The target is a DUF3562 domain-containing protein from Corynebacterium.

Target sequence: MANNIDFSIIREHALRNIREDLLTEYAGKYDALEINDAFDAVLRAHKNSAVVEDFVPVLVEAEMRDRLREGDLFPAPAAA

Starting antibody Fv, with its heavy (H:) and light (L:) chains each numbered sequentially: VH: QITLKESGPTLVKPTQTLTLTCTVSGFSVSLVHVHWIRQPPGKALEWLGVILFDDDKRYNAAFMSRLTITKDNSKNQVVLTMNNMDPVDTATYYCARGWLSLPYFGYWGQGTLVTVSS VL: DIQMTQSPSSLSASVGDRVTITCKASQDISKYLAWYQQKPGKAPKLLIYDASTRFTGVPDRFSGSGYGTDFTFTISSLQPEDIATYFCQQDYGHTPTFGQGTKLEIK

Predicted starting complex, target first:
Amino acid sequence: MANNIDFSIIREHALRNIREDLLTEYAGKYDALEINDAFDAVLRAHKNSAVVEDFVPVLVEAEMRDRLREGDLFPAPAAA
Amino acid sequence: QITLKESGPTLVKPTQTLTLTCTVSGFSVSLVHVHWIRQPPGKALEWLGVILFDDDKRYNAAFMSRLTITKDNSKNQVVLTMNNMDPVDTATYYCARGWLSLPYFGYWGQGTLVTVSS
Amino acid sequence: DIQMTQSPSSLSASVGDRVTITCKASQDISKYLAWYQQKPGKAPKLLIYDASTRFTGVPDRFSGSGYGTDFTFTISSLQPEDIATYFCQQDYGHTPTFGQGTKLEIK
């Protein structure tokens, strides 16, 4: 029976799996470096604002899939 | 073009403090994790630690009592400080980065050899 | 810490040969293993991550496979520029650890 479950490791592995799935699924549409850079931007935003860290992988996947479907990996910031 | 470059002294005496600076261009250190890794001559690489994009830090337990990593976002630099150097600390020191949830090191500095000797 | 054991420690092969290097982890690390190439006096170069995914710009002749504790790195047709030391790295836990490397030479 596993006695020392490290949920931060489980979350990191979930994020890696999501990233690899997106890289594979969209390999013909986007450059891998673009997907990776967008993934990091989305991940930073959700880690900074997360109330519950266990939801971060789900939120990151949802936002990444929205951006990839819409063709706008790096949405413009609001004008100042 | 993404680059990292280590700078600092190449010769340090035993007991002295080593300070190395990693200067990066092509990305902001506020957006990524930056790692320090060393390689003693003829031996395997040893991960020393990381400073995260949000300034949190993680250190290898073997070095944490004498290791400090800091960064200066305005200069785009990461600084390694290692106290109480010993001849066994002779190694090539690298700074490196990957992506936040993909901690394989796709970008490395050229490395700097630090010799610890009287 | 997770220990990484590579074999062989060195090997010689001819241009065009298929080369195979193995790496064994001291515990299950899922697919979280990378392969690097390092030429003398140079920084390591990432070739493979997540056991089998080639990094950007890495030629097709480099491949990796494995899951759990046993991993294999293959060069399908050795080229003269492939002379280097090759090593694995796990990133399953909080502390990355590296194999001692395999020195590859051309006959």
């Amino acid at each position: 029976m596993a006695n020392n479950i490290d949920f931060s490791i489980i979350r990191e592995h979930a994020l890696r799996n999501i990233r690899e799935d997106l890289l594979t699924e969209y390999a013909g549409k986007y450059d891998a470096l673009e997907i990776n850079d967008a993934f990091d931007a989305v991940l930073r935003a959700h880690k900074n604002s997360a109330v519950v860290e266990d939801f971060v992988p789900v939120l990151v996947e949802a936002e990444m899939r929205d951006r990839l479907r819409e063709g706008d990996l790096f949405p413009a910031p609001a004008a100042a | 073009q993404i680059t990292l470059k280590e700078s600092g002294p190449t010769l340090v005496k035993p007991t002295q403090t080593l300070t190395l600076t990693c200067t990066v261009s092509g990305f902001s250190v506020s957006l990524v994790h930056v790692h320090w890794i060393r390689q003693p001559p003829g031996k395997a690489l040893e991960w020393l630690g990381v400073i995260l994009f949000d300034d949190d830090k993680r250190y290898n337990a073997a070095f944490m009592s004498r290791l400090t990593i800091t960064k200066d976002n305005s200069k785009n630099q990461v600084v390694l400080t290692m106290n109480n150097m010993d001849p066994v600390d002779t190694a090539t020191y690298y700074c490196a980065r990957g992506w936040l949830s993909l901690p394989y090191f796709g970008y490395w500095g050229q490395g700097t050899l630090v010799t610890v000797s009287s | 810490d997770i220990q990484m054991t590579q074999s062989p420690s060195s090997l010689s092969a001819s241009v065009g040969d298929r080369v195979t290097i193995t790496c064994k982890a001291s515990q299950d690390i899922s697919k979280y293993l990378a392969w690097y190439q390092q030429k003398p006096g140079k920084a390591p170069k990432l070739l493979i991550y997540d056991a089998s995914t080639r990094f950007t710009g890495v030629p097709d002749r480099f491949s990796g496979s494995g899951y759990g504790t046993d991993f294999t790195f293959t060069i399908s047709s050795l080229q003269p520029e492939d002379i280097a030391t090759y090593f694995c790295q796990q990133d399953y836990g909080h502390t990355p650890t590296f194999g001692q490397g395999t020195k590859l030479e051309i006959k």

All structures and binding outcomes described here are computed predictions, and none has been measured in a laboratory.

Round 1. Is the H:Leu100→Arg variant, in CDR-H3, an improvement over the starting design for binding the target?

Result: No, it is a predicted step backward. The leucine rests against target Asp40, Leu43 and Arg44, and its backbone hydrogen-bonds to Asp40. The arginine variant cannot be placed reliably, but a long, positive side chain plausibly fits poorly beside target Leu43 and Arg44. The starting design remains the incumbent, the best so far.

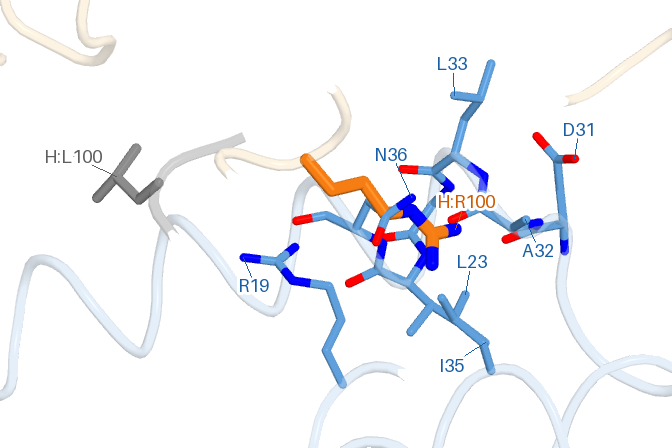
H:Leu100→Arg is overlaid on the earlier pose, with the old side chain gray, the new one orange and target residues including Arg19, Leu33 and Asn36 blue. Dashes in these pictures mark polar contacts in a single prediction; the text follows the consensus of the predictions, so the two can differ.

Round 2. Does H:Phe53→Trp, in CDR-H2, improve, impair or maintain binding?

Result: It likely maintains predicted binding. Phenylalanine lies against target Arg44, and the larger tryptophan keeps that contact while reaching target Asn48. Either ring seems able to cover the arginine, and the extra reach brings no clear benefit, so the incumbent stays.

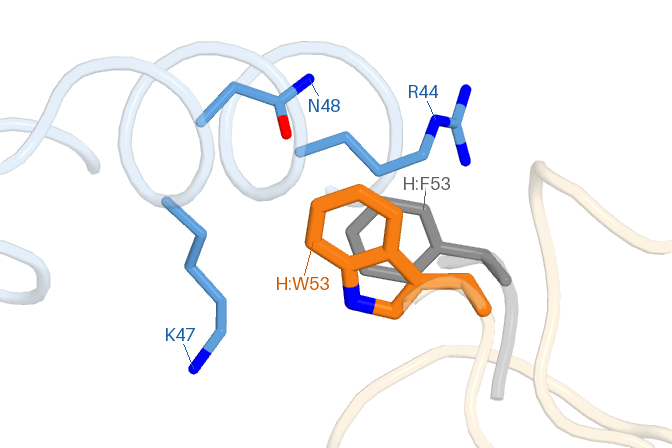
H:Phe53→Trp is shown with target Arg44, Lys47 and Asn48.

Round 3. Does L:Thr56→Ile, in CDR-L2, favour or disfavour binding to the target?

Result: It is predicted to do neither. Threonine only grazes target Ala32 and Leu33, whereas isoleucine settles against both. The nonpolar match is reasonable, but this patch appears to contribute little, and the mutation is not kept.

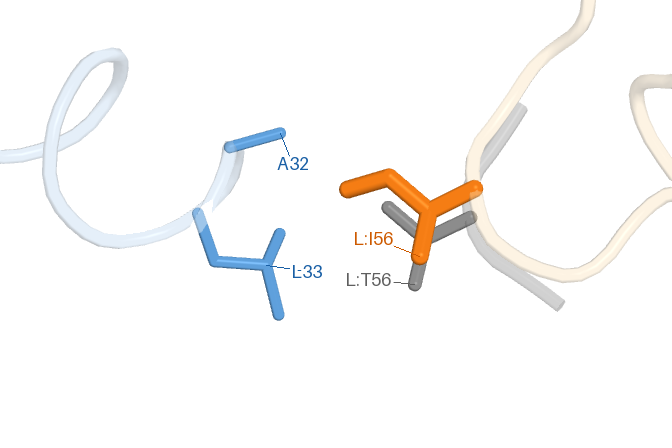
L:Thr56→Ile is shown with target Ala32 and Leu33.

Round 4. For binding to the target, is H:Trp99→Phe, in CDR-H3, an upgrade or a downgrade?

Result: Neither; the prediction is a sideways move. Tryptophan covers target Leu33, Asn36 and Asp40. The smaller ring gives up Leu33, while elsewhere H:Phe53 gains contact with target Lys47. Phenylalanine may preserve the contacts that matter, or the loss and gain may cancel. The incumbent is unchanged.

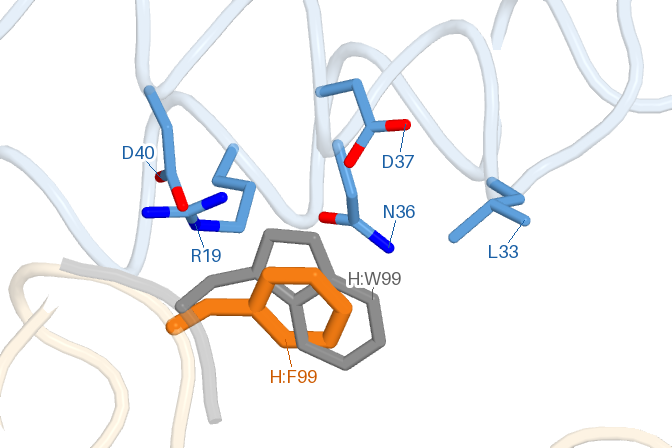
H:Trp99→Phe appears with target Arg19, Leu33, Asn36, Asp37 and Asp40.

Round 5. Is the L:Asp91→Ile variant, in CDR-L3, an improvement over the incumbent?

Result: No, predicted binding takes a step backward. Aspartate sits against target Arg16, forming a salt bridge and a backbone hydrogen bond. The variant has no dependable bound structure, but isoleucine cannot pair with a charge and probably leaves that arginine in less favourable surroundings. Aspartate stays.

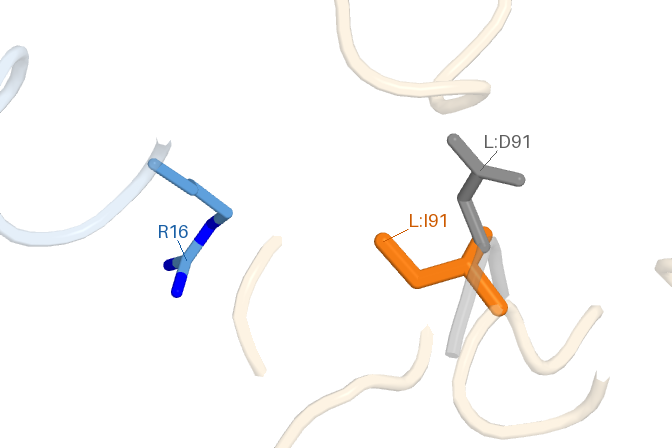
L:Asp91→Ile is shown beside target Arg16.

Round 6. Is L:Tyr92→His, in CDR-L3, expected to improve, impair or maintain binding?

Result: It is expected to maintain binding. Both residues lean on target His13 and make a backbone hydrogen bond to it, which suggests that either ring serves. Elsewhere, H:Phe53 meets target Lys47 and L:His94 rests on target Asp6, while L:Asp91 loses its backbone hydrogen bond to target Arg16. The incumbent holds.

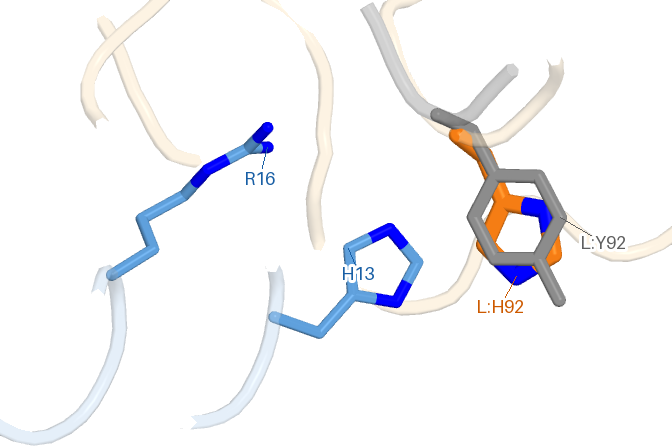
L:Tyr92→His is shown with target His13 and Arg16.

Round 7. Does H:Phe53→Asn, in CDR-H2, favour or disfavour binding?

Result: It disfavours predicted binding and is set aside. Phenylalanine offers target Arg44 a broad, flat surface, and where the asparagine variant sits is uncertain. Since tryptophan is tolerated and this small polar residue is not, the position appears to need a sizeable ring against the arginine.

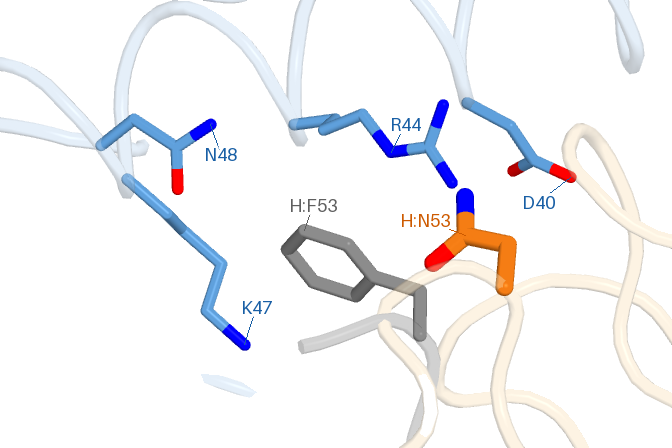
H:Phe53→Asn appears with target Asp40, Arg44, Lys47 and Asn48.

Round 8. For binding to the target, is H:Leu31→Asp, in CDR-H1, an upgrade or a downgrade?

Result: A predicted upgrade. Leucine touches target Arg44 and makes a backbone hydrogen bond to it. Aspartate preserves both interactions and adds a salt bridge, while H:Phe53 gains contact with target Lys47. Giving the positive arginine a negative partner is the likeliest source of the gain. This variant becomes the incumbent.

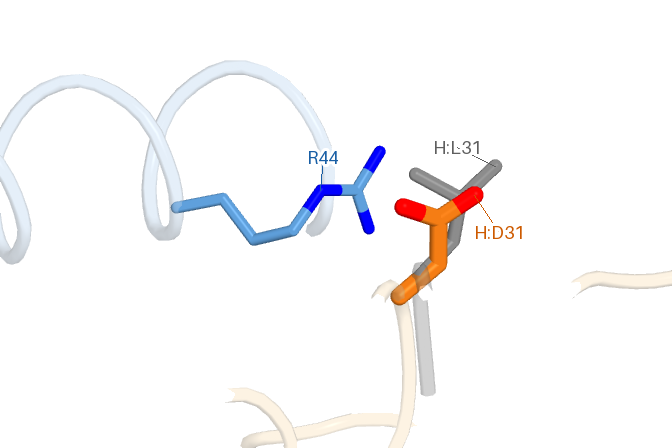
H:Leu31→Asp is shown beside target Arg44.

Round 9. With H:Asp31 in place, is H:Leu100→Arg an improvement over the incumbent?

Result: No, it is predicted to be a large step backward. The leucine still nestles against target Asp40, Leu43 and Arg44, and the arginine variant again yields no trustworthy placement. Although target Asp40 could in principle pair with an arginine, the site seems to prefer a compact, nonpolar occupant. Leucine stays.

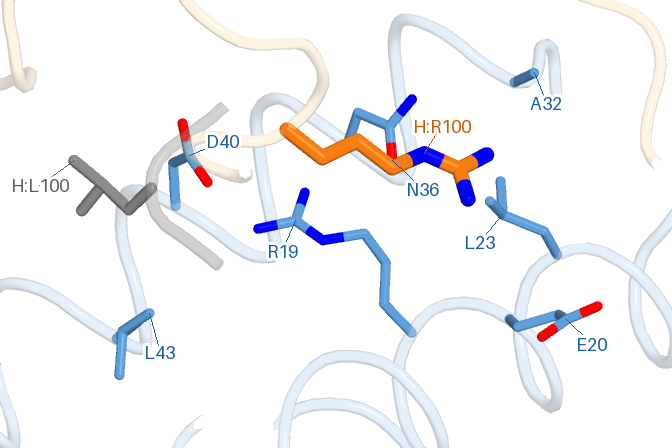
H:Leu100→Arg is overlaid on the earlier pose, with target residues including Arg19, Asn36, Asp40 and Leu43.

Round 10. Does L:Asp91→Arg, in CDR-L3, improve, impair or maintain binding?

Result: It is predicted to impair binding severely. In the incumbent, aspartate holds target Arg16 through a salt bridge and a backbone hydrogen bond. The variant's contacts are unresolved, but reversing the charge would plausibly set two arginines repelling each other. Together with the isoleucine result, this argues for the aspartate, which is retained.

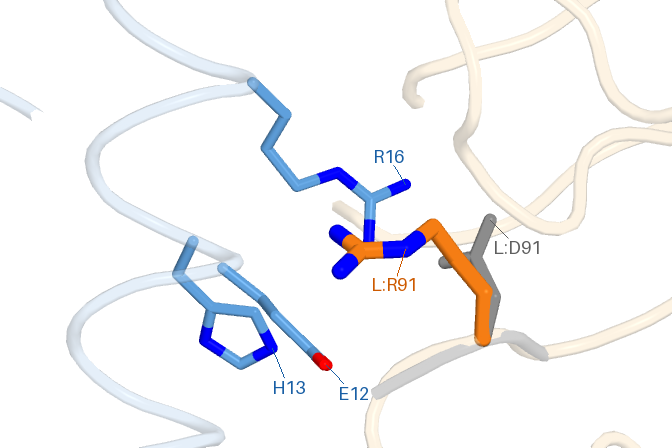
L:Asp91→Arg is overlaid on the earlier pose, with target Glu12, His13 and Arg16.

Round 11. Does H:Leu102→Trp, in CDR-H3, favour or disfavour binding?

Result: It favours predicted binding. Leucine contacts target Arg19, while tryptophan spans target Arg16 as well. A broad aromatic face suits arginine, allowing stacking and cation–π attraction. Neighbouring contacts also shift and may contribute: H:Leu100 gains a backbone hydrogen bond to target Arg19, and H:Ser101 moves its hydrogen bond from that arginine to target Glu12. The new incumbent carries H:Asp31 and H:Trp102.

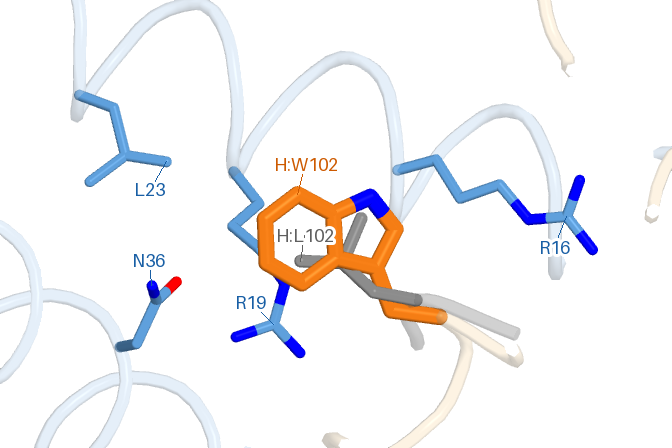
H:Leu102→Trp appears with target Arg16, Arg19, Leu23 and Asn36.

Round 12. For binding to the target, is H:Leu100→Tyr an upgrade or a downgrade?

Result: A large predicted downgrade. This CDR-H3 leucine now makes backbone hydrogen bonds to target Arg19 and Asp40, besides fitting against Asp40, Leu43 and Arg44. No reliable arrangement emerges for tyrosine. Its rigid ring and hydroxyl may be too bulky for the space along the target helix, and the incumbent stands.

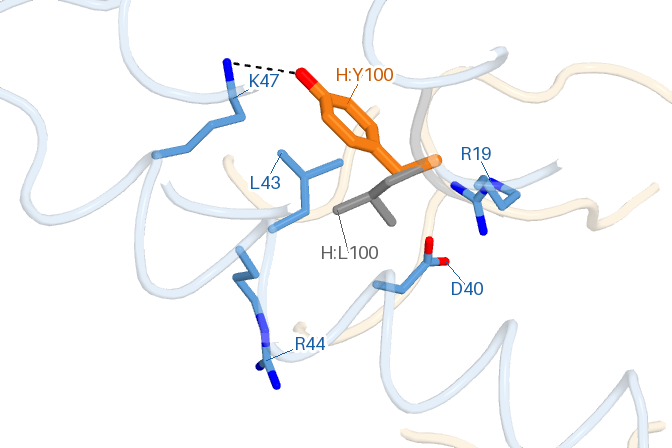
H:Leu100→Tyr is shown with target Arg19, Asp40, Leu43, Arg44 and Lys47.

Round 13. Is the L:Thr56→Phe variant, in CDR-L2, an improvement over the incumbent?

Result: No, it is predicted to be on par. Threonine just brushes target Leu33, and phenylalanine lies against both Ala32 and Leu33. As with isoleucine, more nonpolar contact makes no clear difference, suggesting that this position is peripheral. Threonine stays.

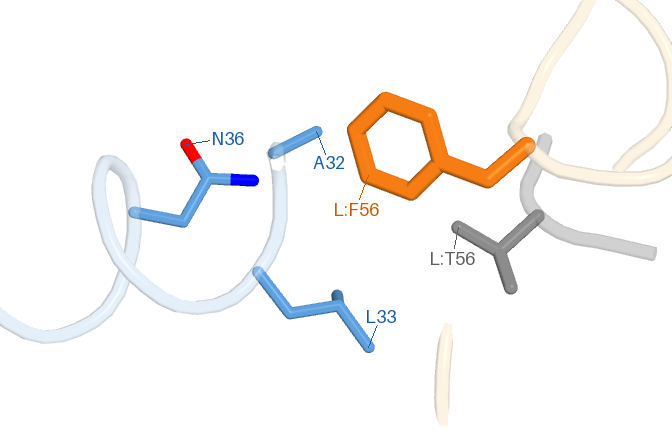
L:Thr56→Phe is shown with target Ala32, Leu33 and Asn36.

Round 14. Is H:Leu100→Thr expected to improve, impair or maintain binding?

Result: It is expected to impair binding greatly and is not kept. Threonine retains the backbone hydrogen bonds to target Arg19 and Asp40 and still touches Leu43, but it loses leucine's close fit against Asp40 and Arg44. The shorter, more polar side chain probably underfills the site, and the backbone bonds do not appear to compensate.

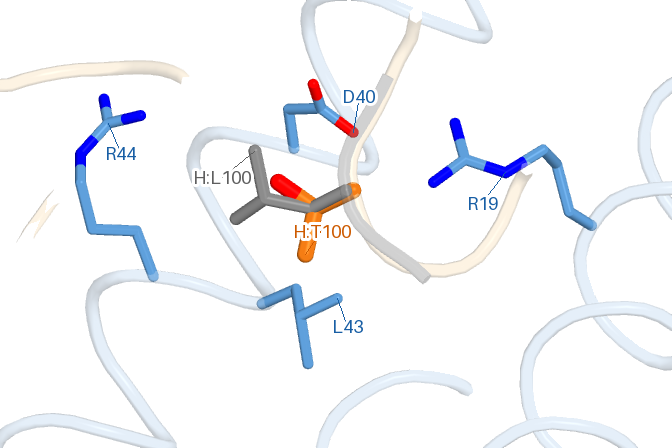
H:Leu100→Thr appears with target Arg19, Asp40, Leu43 and Arg44.

Round 15. Does H:Leu100→Ile favour or disfavour binding?

Result: It disfavours predicted binding. Like leucine, isoleucine contacts target Asp40, Leu43 and Arg44, but the backbone hydrogen bond to target Arg19 disappears. H:Ser101 switches from target Glu12 back to Arg19, and L:Phe55 picks up target Leu33. Because isoleucine matches leucine in size but branches nearer the backbone, shape seems to matter as well as hydrophobicity. The incumbent keeps leucine.

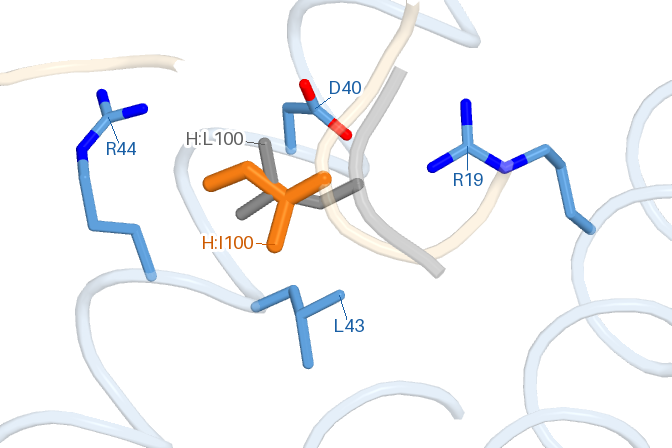
H:Leu100→Ile is shown with target Arg19, Asp40, Leu43 and Arg44.

Round 16. For binding to the target, is H:Pro103→Gly, in CDR-H3, an upgrade or a downgrade?

Result: Neither; it is a predicted sideways move. Proline rests on target Arg16, whereas glycine makes no lasting contact with the target. That contact and proline's rigidity both appear dispensable, but the mutation offers no advantage and is not carried forward.

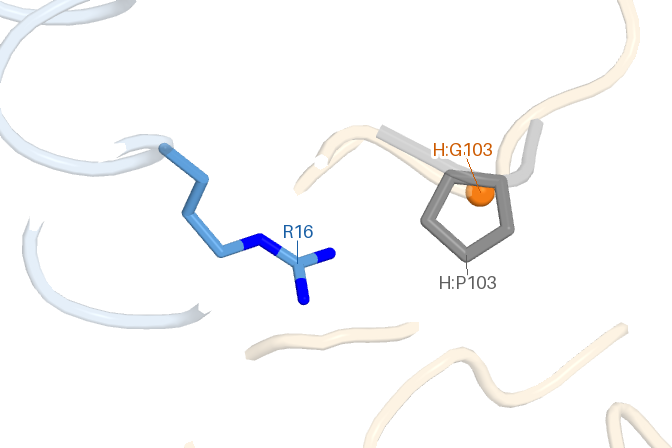
H:Pro103→Gly is shown beside target Arg16.

Round 17. Is the L:Gly93→Asp variant, in CDR-L3, an improvement over the incumbent?

Result: Yes, a large predicted improvement, and it becomes the incumbent. Glycine and aspartate alike only skim target Ile9, so the local contacts do not explain it. Elsewhere, H:Trp99 gains a hydrogen bond to target Asp37, and L:His94 trades its hydrogen bond to target Asp6 for contact with Glu12. Target Arg16 loses its contact with H:Trp102 and its salt bridge with L:Asp91. Replacing a flexible glycine may alter how the loop sits, but that is conjecture.

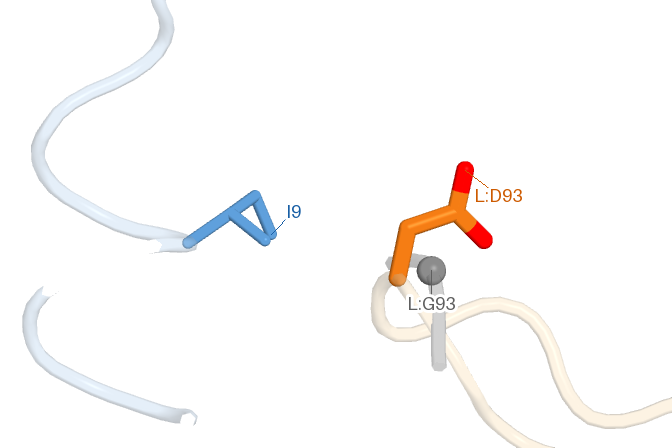
L:Gly93→Asp is shown beside target Ile9.

The best design overall combines H:Leu31→Asp, H:Leu102→Trp and L:Gly93→Asp. It is predicted to bind far better than the starting design, and its interface is modelled with confidence.

Final sequence: VH: QITLKESGPTLVKPTQTLTLTCTVSGFSVSDVHVHWIRQPPGKALEWLGVILFDDDKRYNAAFMSRLTITKDNSKNQVVLTMNNMDPVDTATYYCARGWLSWPYFGYWGQGTLVTVSS VL: DIQMTQSPSSLSASVGDRVTITCKASQDISKYLAWYQQKPGKAPKLLIYDASTRFTGVPDRFSGSGYGTDFTFTISSLQPEDIATYFCQQDYDHTPTFGQGTKLEIK

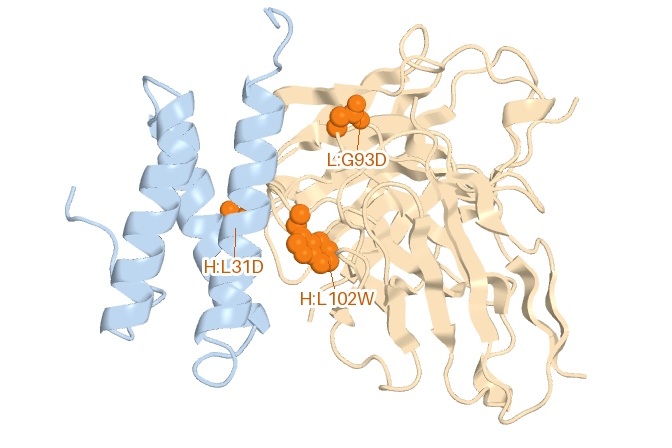
The whole final complex is shown with the target pale blue, the binder pale orange and the side chains that differ from the start as orange spheres.

The predictions favour a binder that meets this target's charged helices with a closely fitting leucine surrounded by acidic and aromatic residues. H:Leu100, against target Asp40, Leu43 and Arg44, looks especially demanding, since arginine, tyrosine, threonine and even isoleucine all fare worse. Target Arg44 is best served by aspartate at H:31 and an aromatic ring at H:53, while tryptophan is preferred to leucine at H:102, beside target Arg19.

On the light chain, the predictions favour aspartate at L:91, facing target Arg16, although the best design keeps only its backbone hydrogen bond, so the salt bridge may not be the whole reason. They also strongly favour aspartate over glycine at L:93, apparently through an indirect effect. There is more latitude at H:99 and L:92, which each accept another ring, and at H:103, which accepts glycine. Larger nonpolar residues at L:56 add contact without predicted benefit. The changes to avoid are reshaping H:Leu100, putting a small polar residue at H:53, and placing a nonpolar or, above all, a positive side chain at L:91.